Minibinder design against a polyketide cyclase

The starting design is a 65-residue minibinder that lays two helices against a polyketide cyclase from Pseudomonadota. All structures and binding effects here are computed rather than measured, so they may be mistaken.

Target sequence: MAKVEYSAVVDGGAERVWDVLKRFGKISQWHPAIPQSVIEDGQPDGLVGCIRRLTLQDGAILREQLLSIDAVNLQFSYRFVEAPLPVDNYVLTVRLIPLTGKDETVILWSATFDTREPDPAGQWTSTIESLIVGGHESLQVYLNQTATA

Starting binder sequence: MSSSSERFDEAFQKFMEFFDSFMDRFENDDGDDDEEREQARSMLALFDMLMYIALARARARARRR

Structure prediction before any mutation:
């Protein structure tokens, strides 16, 4: 089992960051690699067990199922149901930690997965890290673009 | 200058090295290997995702100027 953990700050208060991330089916609003995102089967967005169907820029499909969402602790998790990636049992957990007295939030991204091929050099693990770090940076860009005075 | 932005650049650099060495093996394919073709599709999907992230970052930096 491989693991990627990444934590970093975004310039934005936790309530605002949570509002963006808790809208599970709206990831296409902020993630530049995902032009289309819908919740399957007309299910309510944020219902545990709902699946978001993501269309990537090249037309590939990524389907992700919400496993948990906790508005008190500002944490949610999801798994890959279908992915064009060579990993199995992928689970990502996202947790927000507000910085007291600041308009900033720490985000902890934690993924566990199995690589389909042996990964002794950590190449697939580093690639997954790139996606997670890139997602974090994309969220920061979105928060900057949508900030209001 | 160690920031989360620098972390992405480092990770992207490592991915590009991996992608380049992987595609060299793919170009030297000796036959029909379904598993190798599946890995190649995964690498292209990953490359595509990371490139769009990198482009969005570059555009955002240019707009702040």
């Amino acid at each position: 089992m491989a693991k990627v953990e990444y934590s970093a700050v975004v310039d934005g208060g936790a309530e605002r960051v949570w509002d963006v991330l808790k809208r599970f089916g709206k990831i296409s609003q902020w993630h530049p690699a995902i032009p289309q995102s819908v919740i399957e089967d007309g299910q309510p967005d944020g219902l545990v067990g709902c699946i978001r169907r993501l269309t990537l820029q090249d037309g590939a499909i990524l389907r992700e199922q919400l496993l948990s969402i906790d508005a008190v602790n500002l944490q949610f998790s999801y798994r890959f149901v279908e992915a064009p990636l060579p990993v199995d049992n992928y689970v990502l957990t996202v947790r927000l930690i507000p910085l007291t007295g600041k308009d900033e939030t720490v985000i902890l991204w934690s993924a566990t997965f199995d690589t389909r091929e042996p990964d002794p050099a950590g190449q697939w693990t580093s690639t997954i890290e790139s996606l997670i770090v890139g997602g974090h940076e994309s969220l920061q860009v979105y928060l900057n673009q949508t900030a209001t005075a | 200058m160690s920031s989360s932005s620098e972390r992405f650049d480092e990770a992207f650099q490592k991915f590009m090295e991996f992608f380049d060495s992987f595609m060299d093996r793919f170009e030297n394919d000796d036959g029909d290997d379904d598993e190798e073709r599946e890995q190649a599709r995964s690498m292209l999907a990953l490359f595509d995702m990371l490139m769009y992230i990198a482009l969005a970052r570059a555009r955002a930096r240019a707009r702040r100027r």

The binder's first helix follows the target helix that runs from Gln123 past Glu137, presenting Phe8, Ala11, Phe15 and Phe18. Its second helix meets the same target helix through Leu46, Met49, Leu50 and Ile53, and also reaches the target's loops around Ala33, Asp58 and Pro86. Every change below is made in the binder, starting from the best design so far.

1. Alanine 11 to leucine. Predicted affinity increases sharply. In the first helix, Ala11 meets only the target's Ser130, whereas leucine spreads across Glu129, Ser130 and Val133. The larger nonpolar side chain probably covers surface that a methyl group cannot reach. Binder Arg57 also gains a salt bridge to target Glu137. This mutant becomes the best design so far.

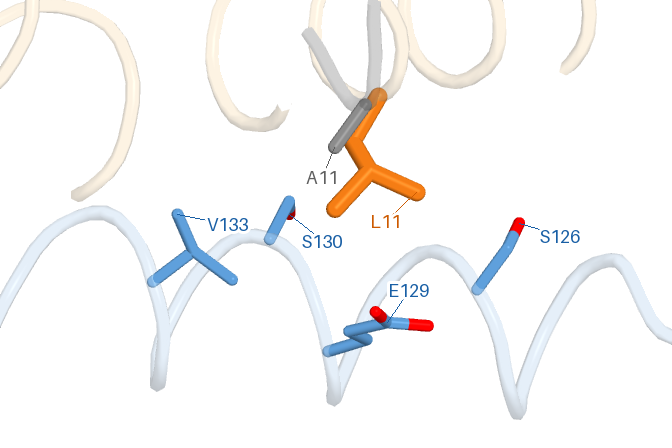
Alanine 11 to leucine beside Glu129, Ser130 and Val133, with the old side chain gray, the new one orange and target residues blue. Here and below, any dashes link polar atoms that lie close in one sampled model; a bond that most other predictions lack is treated as absent in the text.

2. Leucine 50 to phenylalanine. Predicted affinity decreases. This second-helix position touches the target's Ser130 and Leu131 with either side chain, but binder Ser42 and Leu46 lose contact with the target's Pro86 loop. The rigid ring may nudge the helix out of place, and leucine stays.

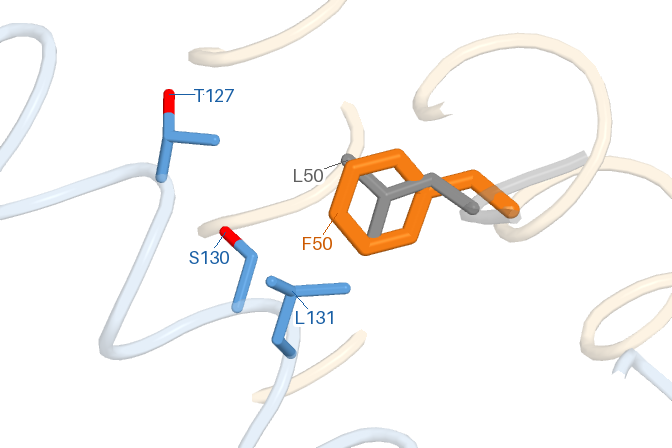
Leucine 50 to phenylalanine, with the target's Thr127, Ser130 and Leu131.

3. Leucine 11 to phenylalanine, phenylalanine 15 to tryptophan and isoleucine 53 to methionine. There is a large decrease in predicted affinity. The original residues all lie against the target, with Leu11 by Val133, Phe15 on Thr127 and Ile53 on His31 and Gly134. The mutant cannot be placed reliably, so its contacts are unknown. Crowding from the bulkier or longer side chains is plausible, but no single change can be blamed. None is kept.

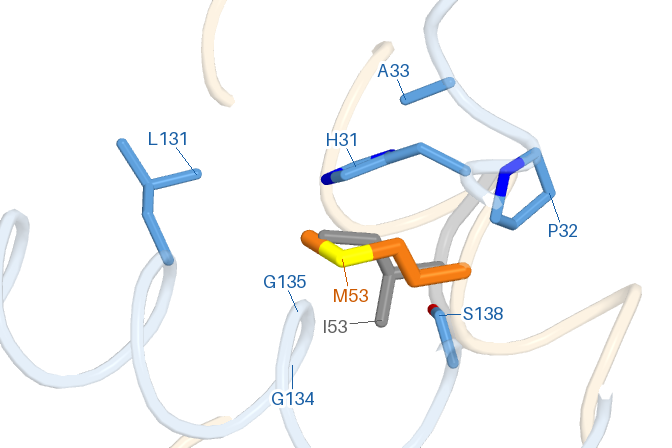
Isoleucine 53 to methionine, near the target's His31, Pro32, Ala33 and Gly134.

4. Lysine 14 to arginine, serine 42 to alanine and alanine 45 to threonine. Predicted affinity increases. In the second helix, Thr45 stays against the target's Pro84 and adds a hydrogen bond to Asp58, a natural partner for a hydroxyl. Ala42 gives up serine's hydrogen bond to the Pro84 backbone and its contact with Leu85, but still rests on Pro86. Arg14, in the first helix, only grazes the target around Ser126. The bond to Asp58 may help, though its effect is not isolated. All three changes carry forward.

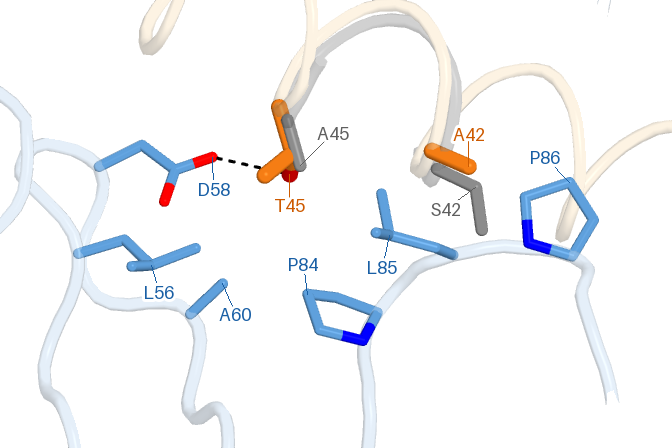
Alanine 45 to threonine and serine 42 to alanine, with the target's Asp58, Pro84, Leu85 and Pro86.

5. Glutamate 35 to alanine, methionine 43 to leucine, leucine 46 to isoleucine and arginine 57 to valine. Together these second-helix changes increase predicted affinity. Glu35 sits near the target's Glu117, and alanine touches that residue without the likely charge repulsion. Leu43 remains on target Trp124, and Ile46 keeps the hydrophobic patch formed by Leu85, Trp124, Thr127 and Leu131. Val57 only brushes target Glu137 and Val141, where arginine lay against Glu137. Elsewhere, binder Gln39 gains a hydrogen bond to Trp124, Glu38 meets Pro86 and Phe8 reaches Glu137. The credit cannot be divided, and all four changes enter the best design so far.

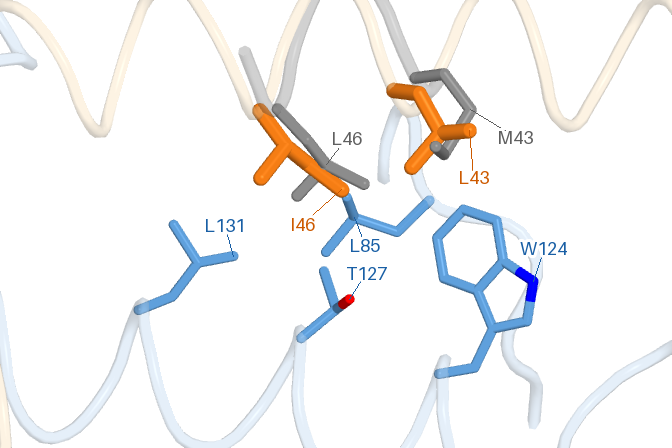
Leucine 46 to isoleucine and methionine 43 to leucine, with the target's Leu85, Trp124, Thr127 and Leu131.

6. Serine 5 to alanine. Predicted affinity is essentially unchanged. This residue, early in the first helix, hydrogen bonds to the target's Glu137 through backbone, and alanine does the same. The hydroxyl therefore seems dispensable, but with nothing gained, serine remains.

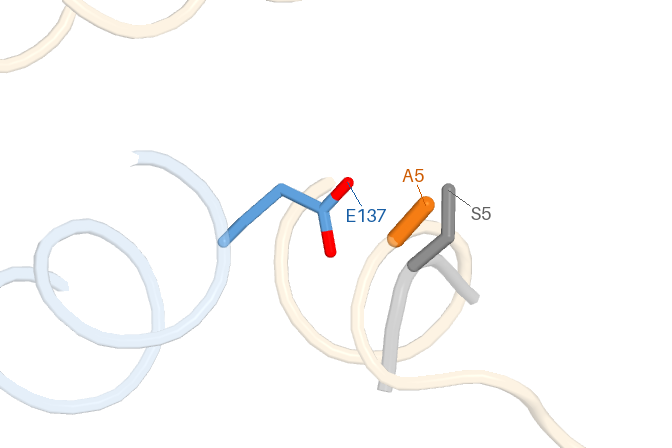
Serine 5 to alanine, next to the target's Glu137.

7. Glutamine 13 to glutamate, arginine 14 to lysine, tyrosine 52 to serine and leucine 55 to glutamate. Predicted affinity holds about level. Positions 13 and 55, in the first and second helices respectively, have no lasting contact before or after, which probably explains why they accept a charge. Lys14 skims the target's Ser126 as arginine does, and Ser52 keeps target Ala33 while losing Gln57. The mutant is set aside.

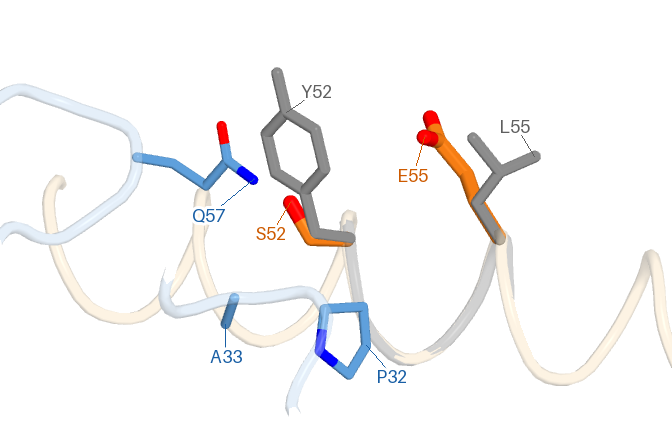
Tyrosine 52 to serine and leucine 55 to glutamate, with the target's Pro32, Ala33 and Gln57.

8. Threonine 45 to lysine. Predicted affinity stays much the same. Lysine replaces the hydrogen bond to the target's Asp58 with a salt bridge and lays its chain along Ala60 and Pro84. Either partner seems to suit the aspartate, perhaps because the cost of ordering and desolvating lysine offsets its extra contacts. Threonine is retained.

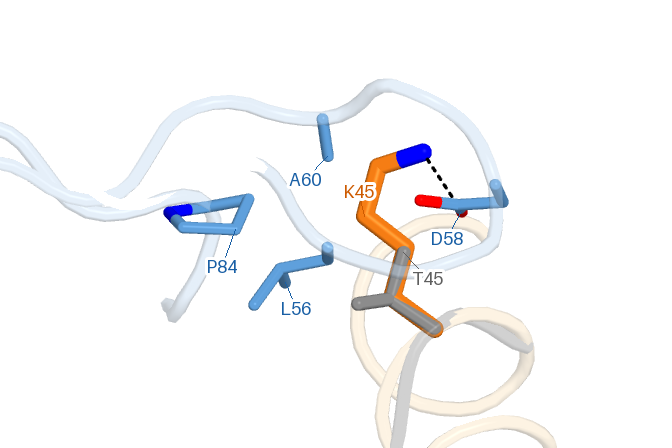
Threonine 45 to lysine, among the target's Leu56, Asp58, Ala60 and Pro84.

9. Tyrosine 52 to asparagine. Predicted affinity hardly moves. Like serine in mutant 7, asparagine touches the target's Ala33 but no longer Gln57. This suggests that the aromatic ring contributes little here. The change is not adopted.

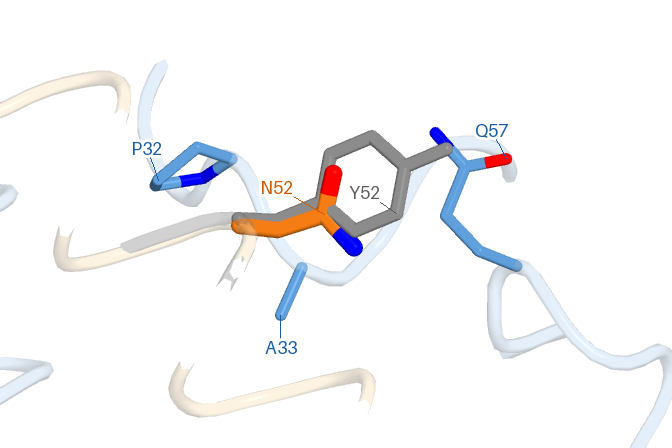
Tyrosine 52 to asparagine, beside the target's Pro32, Ala33 and Gln57.

10. Leucine 50 to methionine. No clear shift in predicted affinity follows. Methionine stays on the target's Ser130 but loses Leu131, and the hydrogen bond from binder Gln39 to target Trp124 disappears. A flexible chain may fit more easily than phenylalanine does, but it offers no advantage, so Leu50 stays.

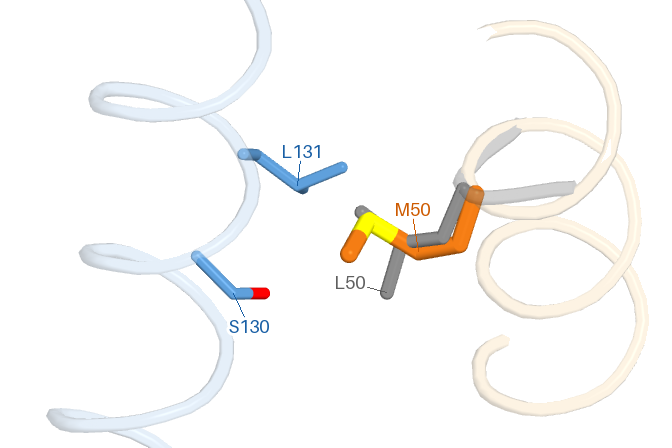
Leucine 50 to methionine, with the target's Ser130 and Leu131.

11. Phenylalanine 18 to valine, glutamine 39 to glutamate, leucine 50 to valine and valine 57 to isoleucine. Predicted affinity decreases steeply. Phe18, in the first helix, lies against the target's Gln123 and Trp124, while valine scarcely reaches Gln123. Val50 likewise loses target Ser130 and only grazes Leu131. Glu39 still touches Trp124 but loses the hydrogen bond and the Pro86 contact, and Ile57 settles against Glu137. Gaps left by the short valines are a likely cause, though not a proven one. The mutant is dropped.

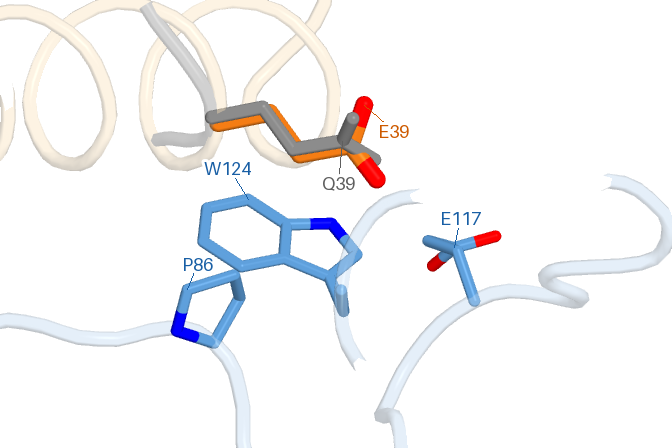
Glutamine 39 to glutamate, with the target's Pro86, Glu117 and Trp124.

12. Serine 4 to leucine, arginine 7 to histidine and phenylalanine 18 to tyrosine. These first-helix changes decrease predicted affinity. Leu4 trades a hydrogen bond to the target's Glu137 for packing against His136 and Glu137. His7 keeps target Tyr6 and Val133, but forms a hydrogen bond to Glu129 in place of the salt bridge. Tyr18 loses Trp124, and binder Gln39 and Ala42 lose their hydrogen bond and packing there, respectively. Loosening around the tryptophan or the lost polar interactions could be responsible. The best design so far stands.

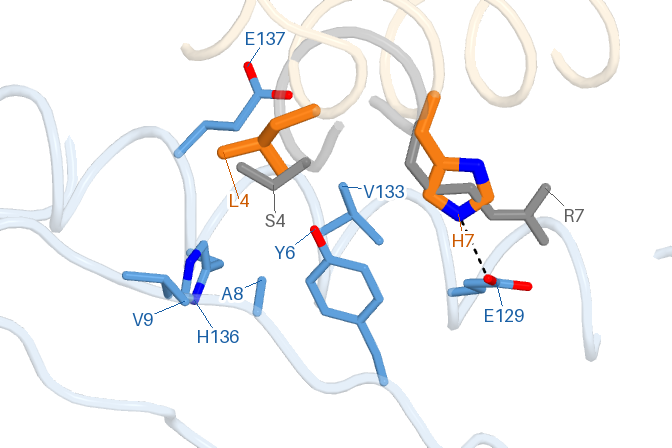
Serine 4 to leucine and arginine 7 to histidine, with the target's Tyr6, Glu129, Val133, His136 and Glu137.

13. Arginine 14 to lysine. Predicted affinity is about the same. Both side chains make only glancing contact with the target's Ser126. Because this reverses one change from mutant 4, that earlier gain probably comes from position 42, position 45 or both. Arg14 is left in place.

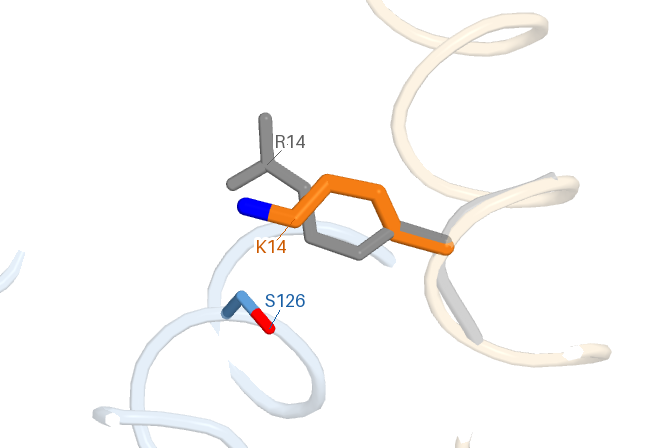
Arginine 14 to lysine, near the target's Ser126.

14. Arginine 7 to tyrosine, leucine 11 to lysine, leucine 50 to histidine and arginine 63 to lysine. Predicted affinity shows no real change. Tyr7 keeps the target's Tyr6 and Val133 and hydrogen bonds to Glu129. Lys11 loses Val133, but takes over the salt bridge to Glu129 and hydrogen bonds to Ser126. His50 preserves leucine's contacts and adds a hydrogen bond to Ser130, while Lys63, at the end of the second helix, loses a faint contact with Gln145. Polar side chains seem acceptable here when they find partners, although gains and losses may be cancelling. None carries forward.

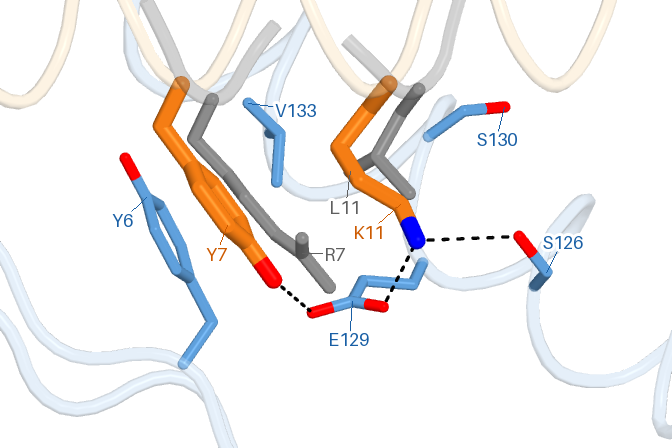
Leucine 11 to lysine and arginine 7 to tyrosine, with the target's Tyr6, Ser126, Glu129, Ser130 and Val133.

15. Phenylalanine 18 to leucine, isoleucine 46 to threonine and leucine 50 to histidine. The decrease in predicted affinity is large. Leu18 loses the target's Trp124 and only brushes Gln123 and Ser126. The smaller, more polar Thr46 keeps Thr127 and Leu131 but lets go of Leu85 and Trp124. His50 makes the same contacts as in mutant 14, where it is tolerated, so suspicion falls on the other two changes and the hydrophobic surface they uncover. The mutant is discarded.

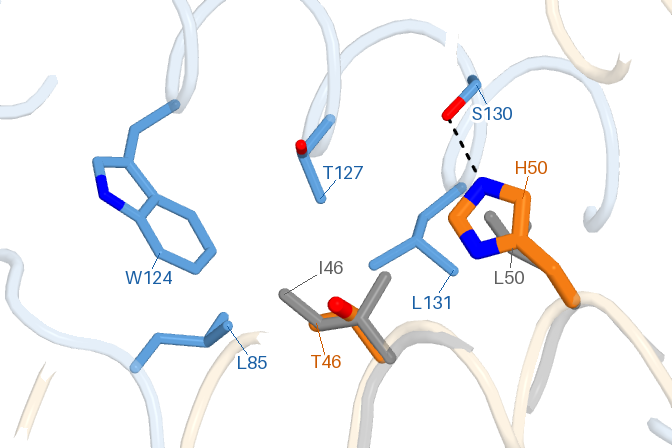
Isoleucine 46 to threonine and leucine 50 to histidine, with the target's Leu85, Trp124, Thr127, Ser130 and Leu131.

16. Phenylalanine 18 to asparagine, methionine 49 to leucine, leucine 50 to arginine and tyrosine 52 to histidine. Predicted affinity decreases greatly. Asn18 makes no stable contact, and Arg50 only skims the target's Ser130 and Leu131. In the second helix, Leu49 keeps target Ala33 and Leu131 but misses Leu56, while His52 matches tyrosine's contacts. Binder Phe15 also leaves Thr127, Ile46 leaves Trp124, and Asp48 approaches the like-charged Asp58. The hydrophobic center appears to loosen broadly, and these changes are not kept.

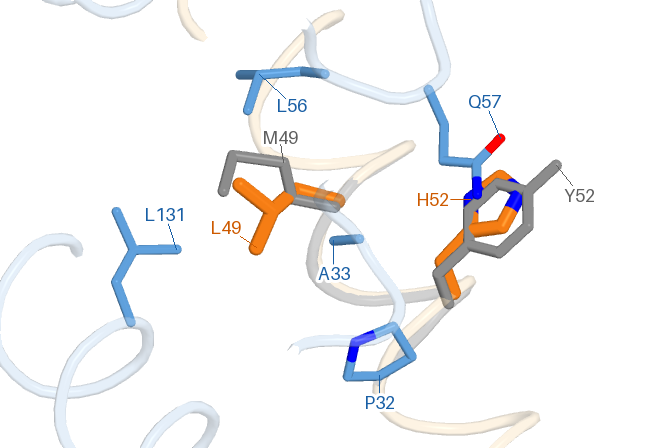
Methionine 49 to leucine and tyrosine 52 to histidine, with the target's Ala33, Leu56, Gln57 and Leu131.

17. Phenylalanine 8 to glutamate, leucine 11 to glutamine and glutamate 38 to leucine. Predicted affinity decreases by a wide margin. Beforehand, Phe8 and Leu11 cover the target's Val133 and its neighbors, and Glu38, in the second helix, forms a salt bridge with target Arg116. The mutant has no dependable binding position, so explanations are tentative. Glu8 would replace a nonpolar ring with a negative charge near target Glu137, and Leu38 cannot pair with the arginine. These changes are also left out.

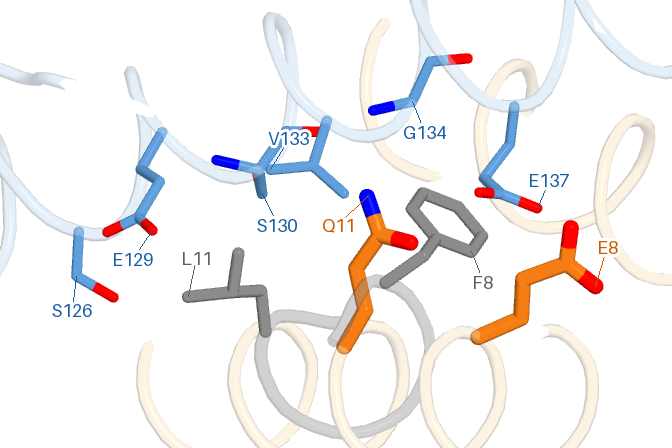
Leucine 11 to glutamine and phenylalanine 8 to glutamate, laid onto the earlier design's pose beside the target's Glu129, Ser130, Val133, Gly134 and Glu137.

The best design overall is mutant 5, which includes the changes from mutants 1 and 4. Its predicted affinity is far above that of the starting design, and its interface is modelled with confidence.

Final binder sequence: MSSSSERFDELFQRFMEFFDSFMDRFENDDGDDDAEREQARALLTIFDMLMYIALAVARARARRR

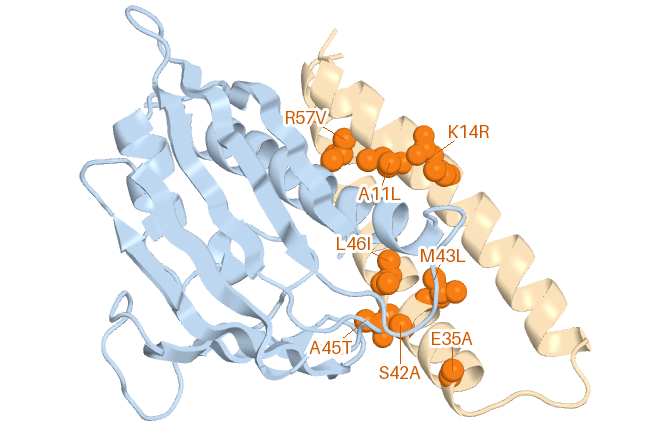
The final complex, with the target pale blue, the binder pale orange and side chains that differ from the start as orange spheres.

The predictions favor close, mostly nonpolar coverage of the target helix from Trp124 to Gly134. The clearest gain comes from leucine at binder position 11, next to Phe8 and over target Val133, although lysine paired with target Glu129 is tolerated in combination. Around target Trp124 and Leu131, they favor binder Phe18, a hydrophobic residue such as isoleucine at 46, and a medium-sized side chain at 50, with Phe15, Met49 and Ile53 completing the surface. Every mutant that replaces Phe18 loses predicted affinity, though each has other changes too.

At the rim, the favored designs offer partners to the target's charges: threonine or lysine at 45 for Asp58, Arg7 for Glu129 and Glu38 for Arg116. Binder positions 5, 14 and 52 accept the substitutions tried. The predictions argue against phenylalanine at 50 and, less directly, against enlarging several interface residues at once, shrinking those near target Trp124, or placing acids beside target Glu117 and Glu137.